Designing a minibinder against a Nitrososphaerota mobilization protein

Target sequence: MTAPVIPKSKKSITLEKEIEVKIRKIQARLIEKTDKSWSMSMVLNMLVTGGLLYTKKMSRSDWQKIRNTIEQKTVSFDDSLITDFVKKIGES

Starting binder sequence: SLSIKQIGLIIGGAAFFALLIIIIAVKNSGEESKETKEKIEKIKEKLKEALKNAKKKLKKEYGPENEEVKEVVAVFEVIEEEID

Here is the predicted structure of the unmutated complex.
């Protein structure tokens, strides 16, 4: 489980169980639907890349709303998050 | 300038990021008001619509039989399945 050094960077991380389960389901469904090999690393890299690109447009207030949601405070989804997502998709 | 796979990676990752936020919000909203639950459902529908539109645009621009388009569409469809 611990990631030693090799040509690619390997790291050990701890995932929330619900997140890990969802990632595994996505991995399994992707293998099934595409009839191709999808590693956990490929799925994680996709998620991180999308997150990094998406968060470039997020304000400090947006991050505070996400933090509040994670810490079991009032759920608040800013329309700007959805608008930015839709805009990014339409621009592609 | 972006390849089809790069477009799929960016959109797929952003959509999955939004999905994770939704999952956390649902987990935290078990005792939340009706208004909060309705907001979550509206966000789910907006995400589904965005993915549907992205699939249509890719198929129109590059053709539905393009192998890379098929793969990206599969990613979007898997994400859509997990919204519900």
């Amino acid at each position: 489980m611990t990631a030693p050094v090799i040509p690619k960077s390997k790291k050990s991380i701890t995932l929330e169980k619900e997140i890990e389960v969802k990632i595994r389901k996505i991995q399994a469904r992707l293998i099934e639907k595409t009839d191709k090999s999808w590693s956990m690393s490929m799925v994680l890299n996709m998620l991180v890349t999308g997150g990094l690109l998406y968060t470039k447009k997020m304000s400090r207030s947006d991050w505070q709303k996400i933090r509040n949601t994670i810490e079991q405070k009032t759920v608040s989804f800013d329309d700007s998050l959805i608008t930015d997502f839709v805009k990014k998709i339409g621009e592609s | 300038s972006l390849s089809i796979k790069q477009i799929g990676l960016i959109i797929g990752g952003a959509a999955f990021f939004a999905l994770l936020i939704i999952i956390i919000a649902v987990k935290n909203s078990g005792e939340e008001s009706k208004e909060t639950k309705e907001k979550i459902e509206k966000i789910k529908e907006k995400l589904k619509e965005a993915l549907k539109n992205a699939k249509k645009k890719l198929k129109k621009e590059y053709g539905p039989e393009n192998e890379e388009v098929k793969e990206v569409v599969a990613v979007f469809e898997v994400i859509e399945e997990e919204i519900d």

Every structure here is generated by a model, and every effect on binding is predicted from those structures rather than measured.

The first variant changes the binder's leucine 9 to tyrosine, in its first helix, and lysine 57 to glutamine, in its second. Its parent, the starting design, has no reliable docked position, so neither residue has a known partner. Is the target predicted to be held more firmly? No, about as firmly. The variant cannot be placed with confidence either, and the parent stays.

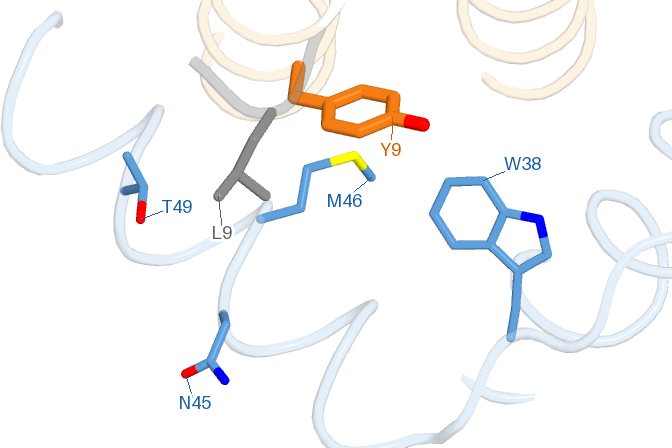
Leucine 9 to tyrosine near target Trp38, Asn45, Met46 and Thr49, with the old side chain gray, the new one orange and target residues blue. In every panel, a dashed line is a polar contact in that particular model; the discussion ignores those that don't recur across predictions.

Is there any predicted benefit from changing lysine 27 to histidine in the first helix and glutamate 71 to histidine in the third, again with no known contacts to go on? None; the pair is a liability and is dropped. Two charges give way to mostly neutral rings, but the docking remains too uncertain to show why that hurts.

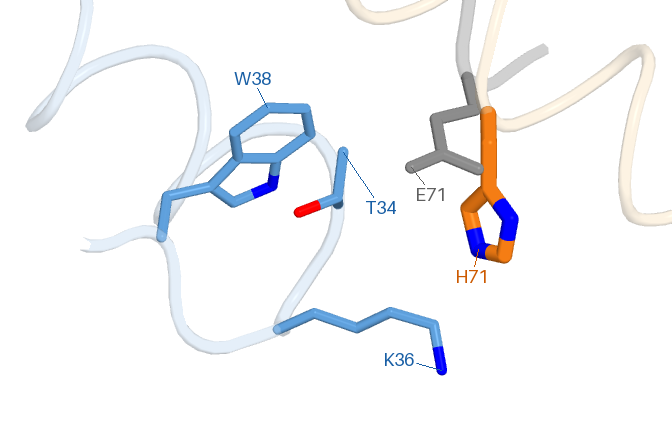
Glutamate 71 to histidine, with target Thr34, Lys36 and Trp38.

Next come glycine 13 to histidine in the first helix and alanine 50 to serine in the second, both at sites without established partners. Does predicted binding go down? Yes, and the parent is retained. Both mutations add polarity, which would be costly in a greasy environment, though no dependable complex emerges to support that explanation.

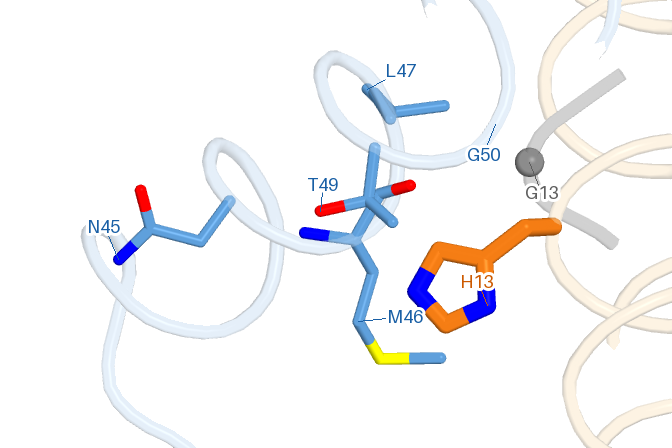
Glycine 13 to histidine, with target Asn45, Met46, Leu47, Thr49 and Gly50.

Does changing alanine 50 to tryptophan, along with valine 78 to isoleucine in the third helix, render the still unplaced binder less effective? Yes, it is predicted to be less effective and is set aside. Added hydrophobic bulk does not settle the binder onto the target, and there are no trustworthy contacts to explain the loss.

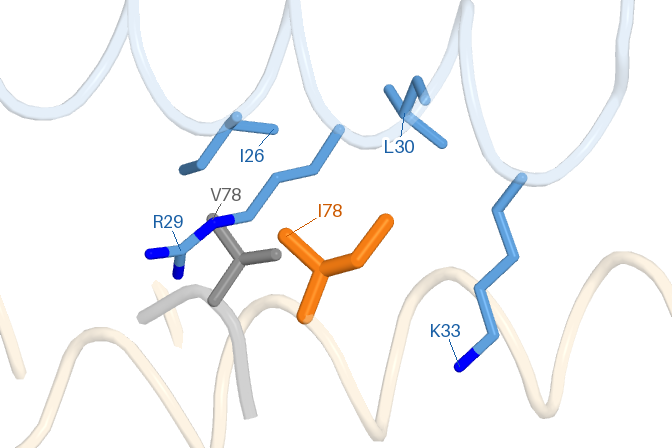
Valine 78 to isoleucine, with target Ile26, Arg29, Leu30 and Lys33.

Another variant changes alanine 14 to glycine in the first helix and alanine 50 to valine, neither alanine having an assigned partner. What does this do to binding? It strengthens predicted binding, and both mutations are carried forward in a new parent. The binder now docks convincingly. Its Gly14 lightly brushes target Gly50, Tyr54, Phe85 and Ile89, while its Val50 rests against target Ile89 and Gly90. Removing a methyl group may let the first helix lie closer, and valine may fill a modest hydrophobic space, but their contributions cannot be separated.

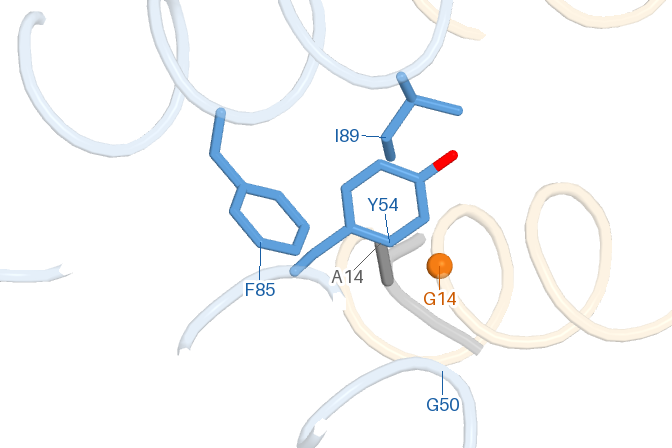
Alanine 14 to glycine, with target Gly50, Tyr54, Phe85 and Ile89.

In the third helix, binder Glu71 forms a salt bridge with target Lys36, and binder Glu82 lies against target Lys22, Lys25 and Ile26, pairing its charge with Lys22. How does changing glutamate 71 to aspartate and glutamate 82 to aspartate compare with the parent? It is predicted to underperform and is not kept. Asp71 preserves its salt bridge. Asp82 still touches target Lys22 but pairs with Arg29 instead and leaves Lys25 and Ile26. Binder Phe16 also loses target Met46, and binder Ile23 loses target Lys22. The charges are unchanged, so reach probably matters: aspartate is one carbon shorter.

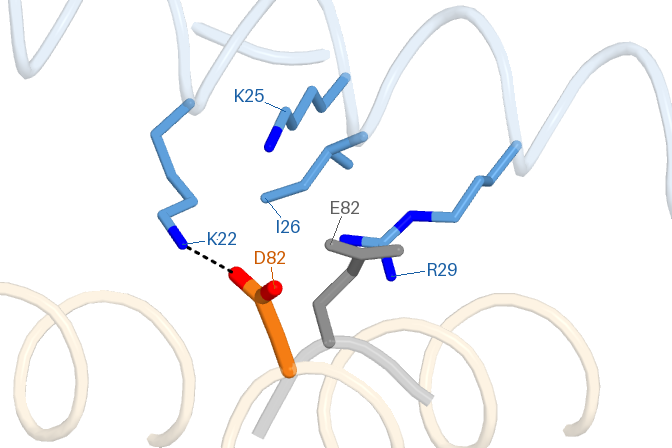
Glutamate 82 to aspartate, with target Lys22, Lys25, Ile26 and Arg29.

Binder Ile24, in the first helix, touches target Ile19, and binder Leu47, in the second, touches target Val86. Would changing isoleucine 24 to glutamate and leucine 47 to tyrosine give a firmer hold? No, the predicted hold is far weaker, and the parent stands. The variant loses its well-defined docking. A charge against a hydrocarbon side chain is unfavorable, and tyrosine may be too large or polar for leucine's place; either could be responsible.

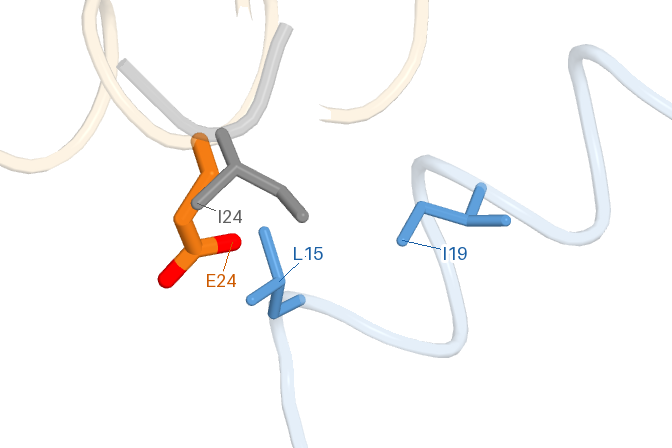
Isoleucine 24 to glutamate, with the variant laid onto the parent's pose beside target Leu15 and Ile19.

Is anything gained by changing isoleucine 21 to leucine, where the first helix meets target Ile82, and lysine 46 to leucine, where the second meets target Val86? Yes, there is a predicted benefit, and this variant becomes the parent. Leu21 stays on target Ile82, while Leu46 contacts both Val86 and Lys87, although binder Ile22 eases away from target Ile82. Leucine favors helices, and at position 46 it removes a charge from beside a hydrophobic partner. Either effect could help.

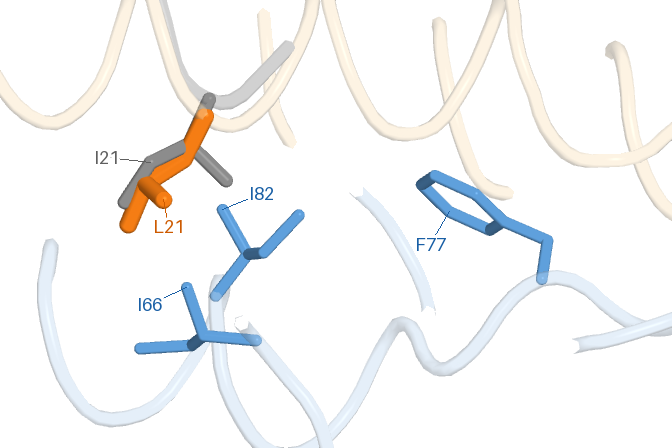
Isoleucine 21 to leucine, with target Ile66, Phe77 and Ile82.

Binder Leu19, in the first helix, only grazes target Ile26, and binder Glu81, in the third, makes a salt bridge with target Arg29. After leucine 19 to arginine and glutamate 81 to methionine, does predicted binding fall? Yes, it falls, so neither is adopted. Arg19 sits near the like charge of target Lys22, and Met81 merely leans on target Arg29. Binder Glu82 picks up a bridge to Arg29 and binder Ile22 regains target Ile82, while binder Phe16 loses target Met46. Making the binder more positive probably suits this basic stretch of the target poorly.

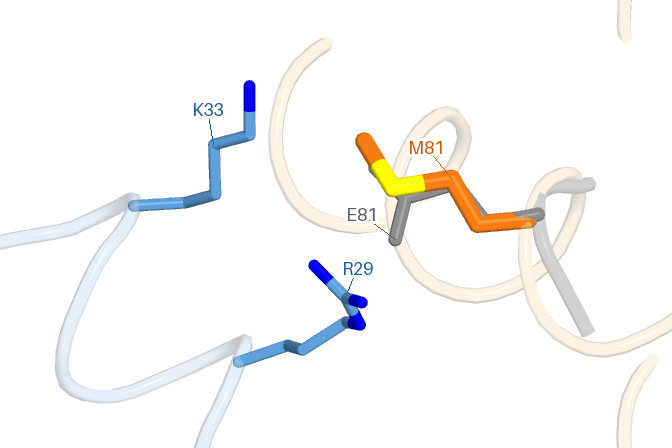
Glutamate 81 to methionine, with target Arg29 and Lys33.

Binder Gly13 skims target Met46, Leu47, Gly50 and Gly51, while binder Ile43, in the second helix, nestles against target Phe77, Asp79 and Ile82. Do glycine 13 to asparagine and isoleucine 43 to lysine make the binder less effective? Yes, far less by prediction, and both are discarded. No reliable complex remains. Asparagine may crowd a close approach between helices, and lysine, despite the nearby target Asp79, brings a charge to a largely hydrophobic patch.

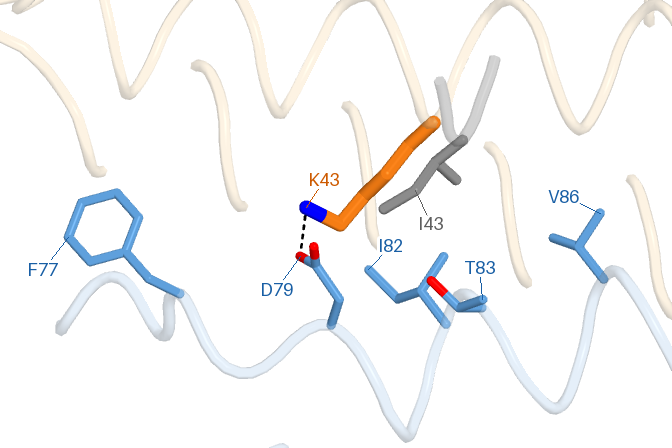
Isoleucine 43 to lysine, with target Phe77, Asp79, Ile82, Thr83 and Val86.

In the first helix, binder Ile22 has just a glancing contact with target Ile82, and binder Ile24 now meets target Ile19, Thr69 and Ile70. What do isoleucine 22 to leucine and isoleucine 24 to leucine do to binding? They strengthen it in the prediction, and both pass into the next parent. Leu22 settles against target Phe77 and Ile82. Leu24 keeps Ile19 and Ile70 but gives up Thr69, and binder Phe16 loses target Met46. Leucine branches farther from the backbone than isoleucine, which may improve both fit and helix stability while keeping these sites hydrophobic.

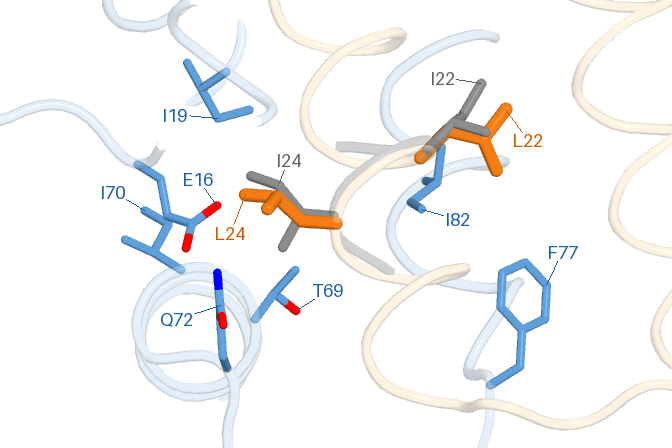
Isoleucine 24 to leucine and isoleucine 22 to leucine, with target Glu16, Ile19, Thr69, Ile70, Gln72, Phe77 and Ile82.

Binder Gly14 still brushes target Gly50, Tyr54, Phe85 and Ile89, and nearby binder Phe16 presses on target Ile23, Ile26, Val43 and Leu47. How does a variant with glycine 14 to tyrosine and phenylalanine 16 to tryptophan measure up? It is predicted to fall far short of the parent, which remains in place. The binder can no longer be positioned confidently. Both side chains grow, and the likely trouble is that this face of the helix lacks room for one or both.

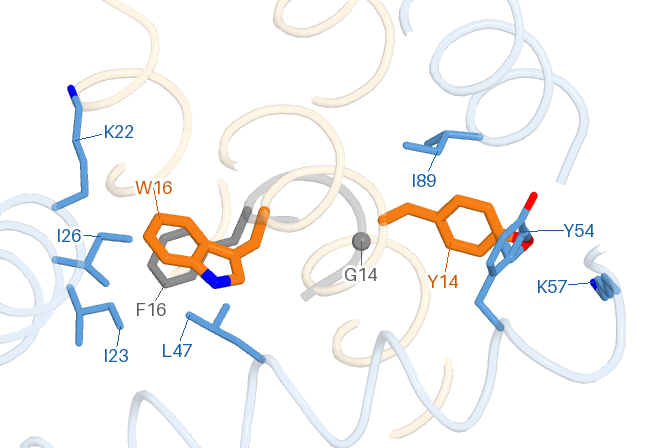
Phenylalanine 16 to tryptophan and glycine 14 to tyrosine, with target Lys22, Ile23, Ile26, Leu47, Tyr54, Lys57 and Ile89.

Earlier in that helix, binder Ile10 lies on target Leu53 and Tyr54, and binder Gly13 passes close to target Met46, Leu47, Gly50 and Gly51. Is the target held more firmly after isoleucine 10 to threonine and glycine 13 to arginine? No, much less firmly in the model, and the variant is abandoned. Thr10 keeps only Tyr54, and Arg13 lies against target Met46 and Thr49. Binder Phe16 and Phe17 gain target Met46 and Gly50 respectively, but binder Leu9, Phe16 and Leu20 lose target Met46, Ile23 and Lys22 respectively. This reshuffling suggests a displaced helix. Histidine, asparagine and arginine at position 13 have each appeared in poorer variants, consistent with a tight space, though each came with another mutation.

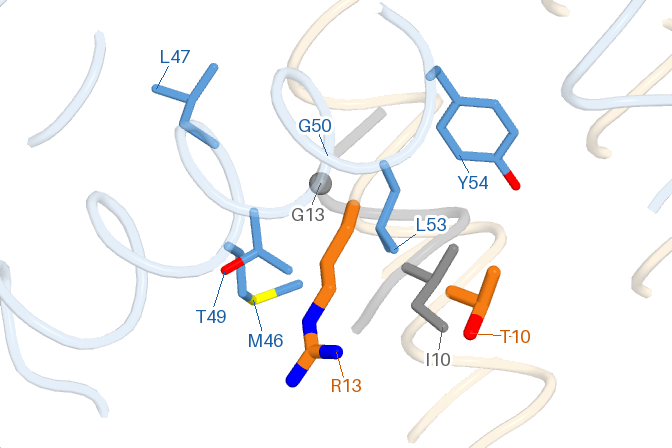
Isoleucine 10 to threonine and glycine 13 to arginine, with target Met46, Leu47, Thr49, Gly50, Leu53 and Tyr54.

Binder Leu20, in the first helix, sits among target Ile19, Lys22, Ile23 and Leu47, while the binder's own Leu47 touches target Val86. Any benefit from leucine 20 to phenylalanine with leucine 47 to lysine? None; the pair is a large predicted liability and goes no further. The docking becomes uncertain again. The ring may crowd its site, and lysine puts a charge where leucine offered a hydrophobic match for valine.

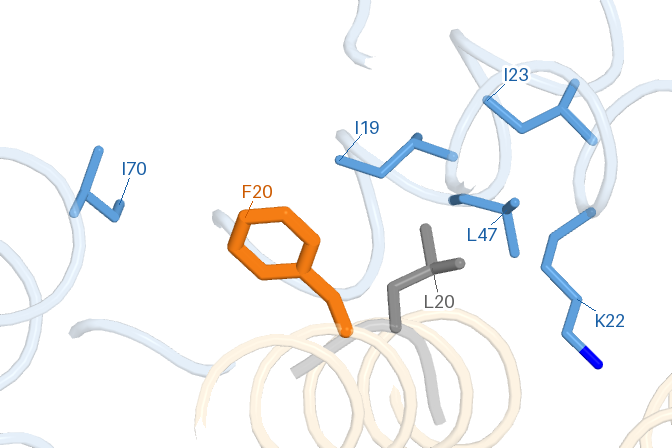
Leucine 20 to phenylalanine, with target Ile19, Lys22, Ile23, Leu47 and Ile70.

Now leucine 20 to phenylalanine is paired with glutamate 31 to leucine, at a binder loop position that faintly touches target Ser76 and Phe77. Does predicted binding drop relative to the parent? Yes, it drops, and the parent is unchanged. Phe20 keeps leucine's partners and adds target Ile26, but binder Phe16 loses target Ile23 and binder Leu22 loses target Ile82. Leu31 finds no lasting partner. The ring may gain its contact at its neighbors' expense. Since this variant still docks, the previous collapse probably owed much to the lysine at binder position 47.

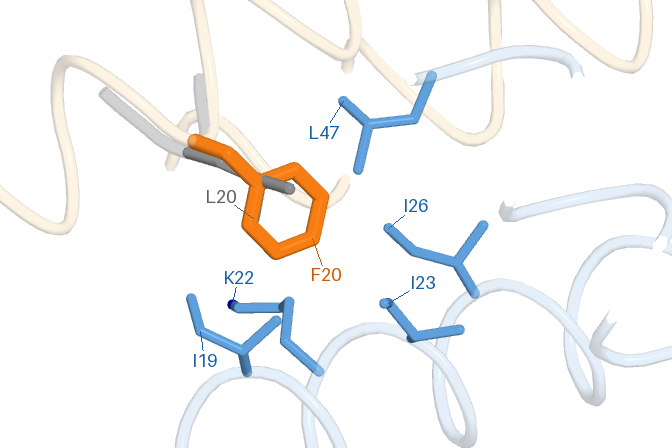
Leucine 20 to phenylalanine, with target Ile19, Lys22, Ile23, Ile26 and Leu47.

Binder Phe16 rests on target Ile23, Ile26, Val43 and Leu47, whereas binder Glu41, in the second helix, has no consistent target contact. Do phenylalanine 16 to leucine and glutamate 41 to lysine leave the binder less effective? No, it is predicted to be more effective, and both are kept. Leu16 only lightly touches target Ile26, Val43, Met46 and Leu47, and Lys41 remains without a steady partner. The contacts do not readily explain the gain. A smaller residue at 16 may relieve crowding, which would fit the poor result with tryptophan, but an indirect effect of Lys41 cannot be excluded.

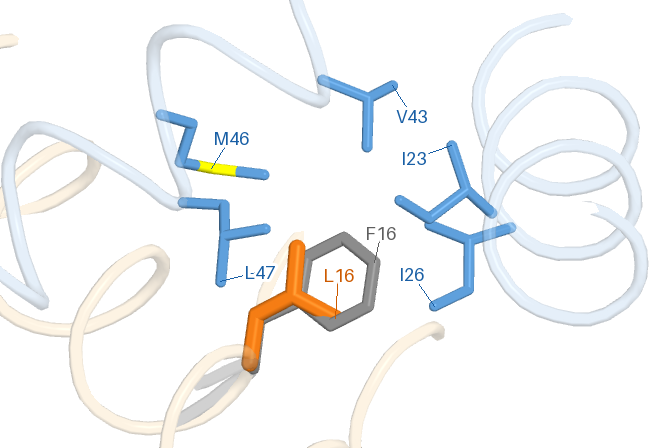
Phenylalanine 16 to leucine, with target Ile23, Ile26, Val43, Met46 and Leu47.

This last variant is the best overall, with a confidently modelled interface and far better predicted binding than the start. It carries Gly14, Leu16, Leu21, Leu22, Leu24, Lys41, Leu46 and Val50.

Final binder sequence: SLSIKQIGLIIGGGALFALLLLILAVKNSGEESKETKEKIKKIKELLKEVLKNAKKKLKKEYGPENEEVKEVVAVFEVIEEEID

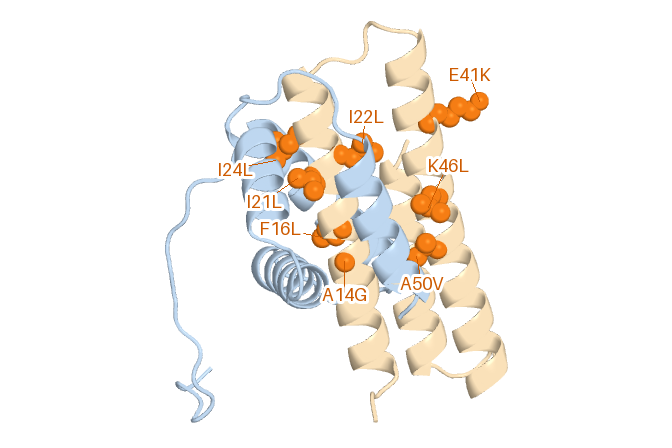
The whole final complex, with the target pale blue, the binder pale orange and side chains that differ from the start as orange spheres.

The predictions favor a hydrophobic first helix that fits closely against the target. Binder Leu9 covers target Met46, Ile10 covers Leu53 and Tyr54, and Phe17 meets Leu47, Gly51, Thr55 and Phe85. Leucines at binder positions 20, 21, 22 and 24 extend this surface over target Ile19, Ile23, Ile70, Phe77 and Ile82. Glycine is favored at binder positions 13 and 14, with leucine at 16. The second helix continues with medium-sized aliphatic residues, binder Ile43, Leu46, Leu47 and Val50, along the target surface from Phe77 and Ile82 to Val86 and Ile89.

Around this core, the predictions favor complementary charges with enough reach. Binder glutamates 71, 77, 81 and 82 pair with the basic target residues Lys22, Lys25, Arg29, Lys33 and Lys36, beside binder Val75 and Val78 on target Leu30. Binder Lys27 and Lys39 pair with target Glu16 and Asp79. With the caution that every mutation was tested in a pair, the models argue against bulky residues at binder positions 13 and 14, larger rings at 16 and 20, charges at 24, 43 and 47, a positive charge at 19, and shortening or neutralizing the glutamates that face the target's basic patch.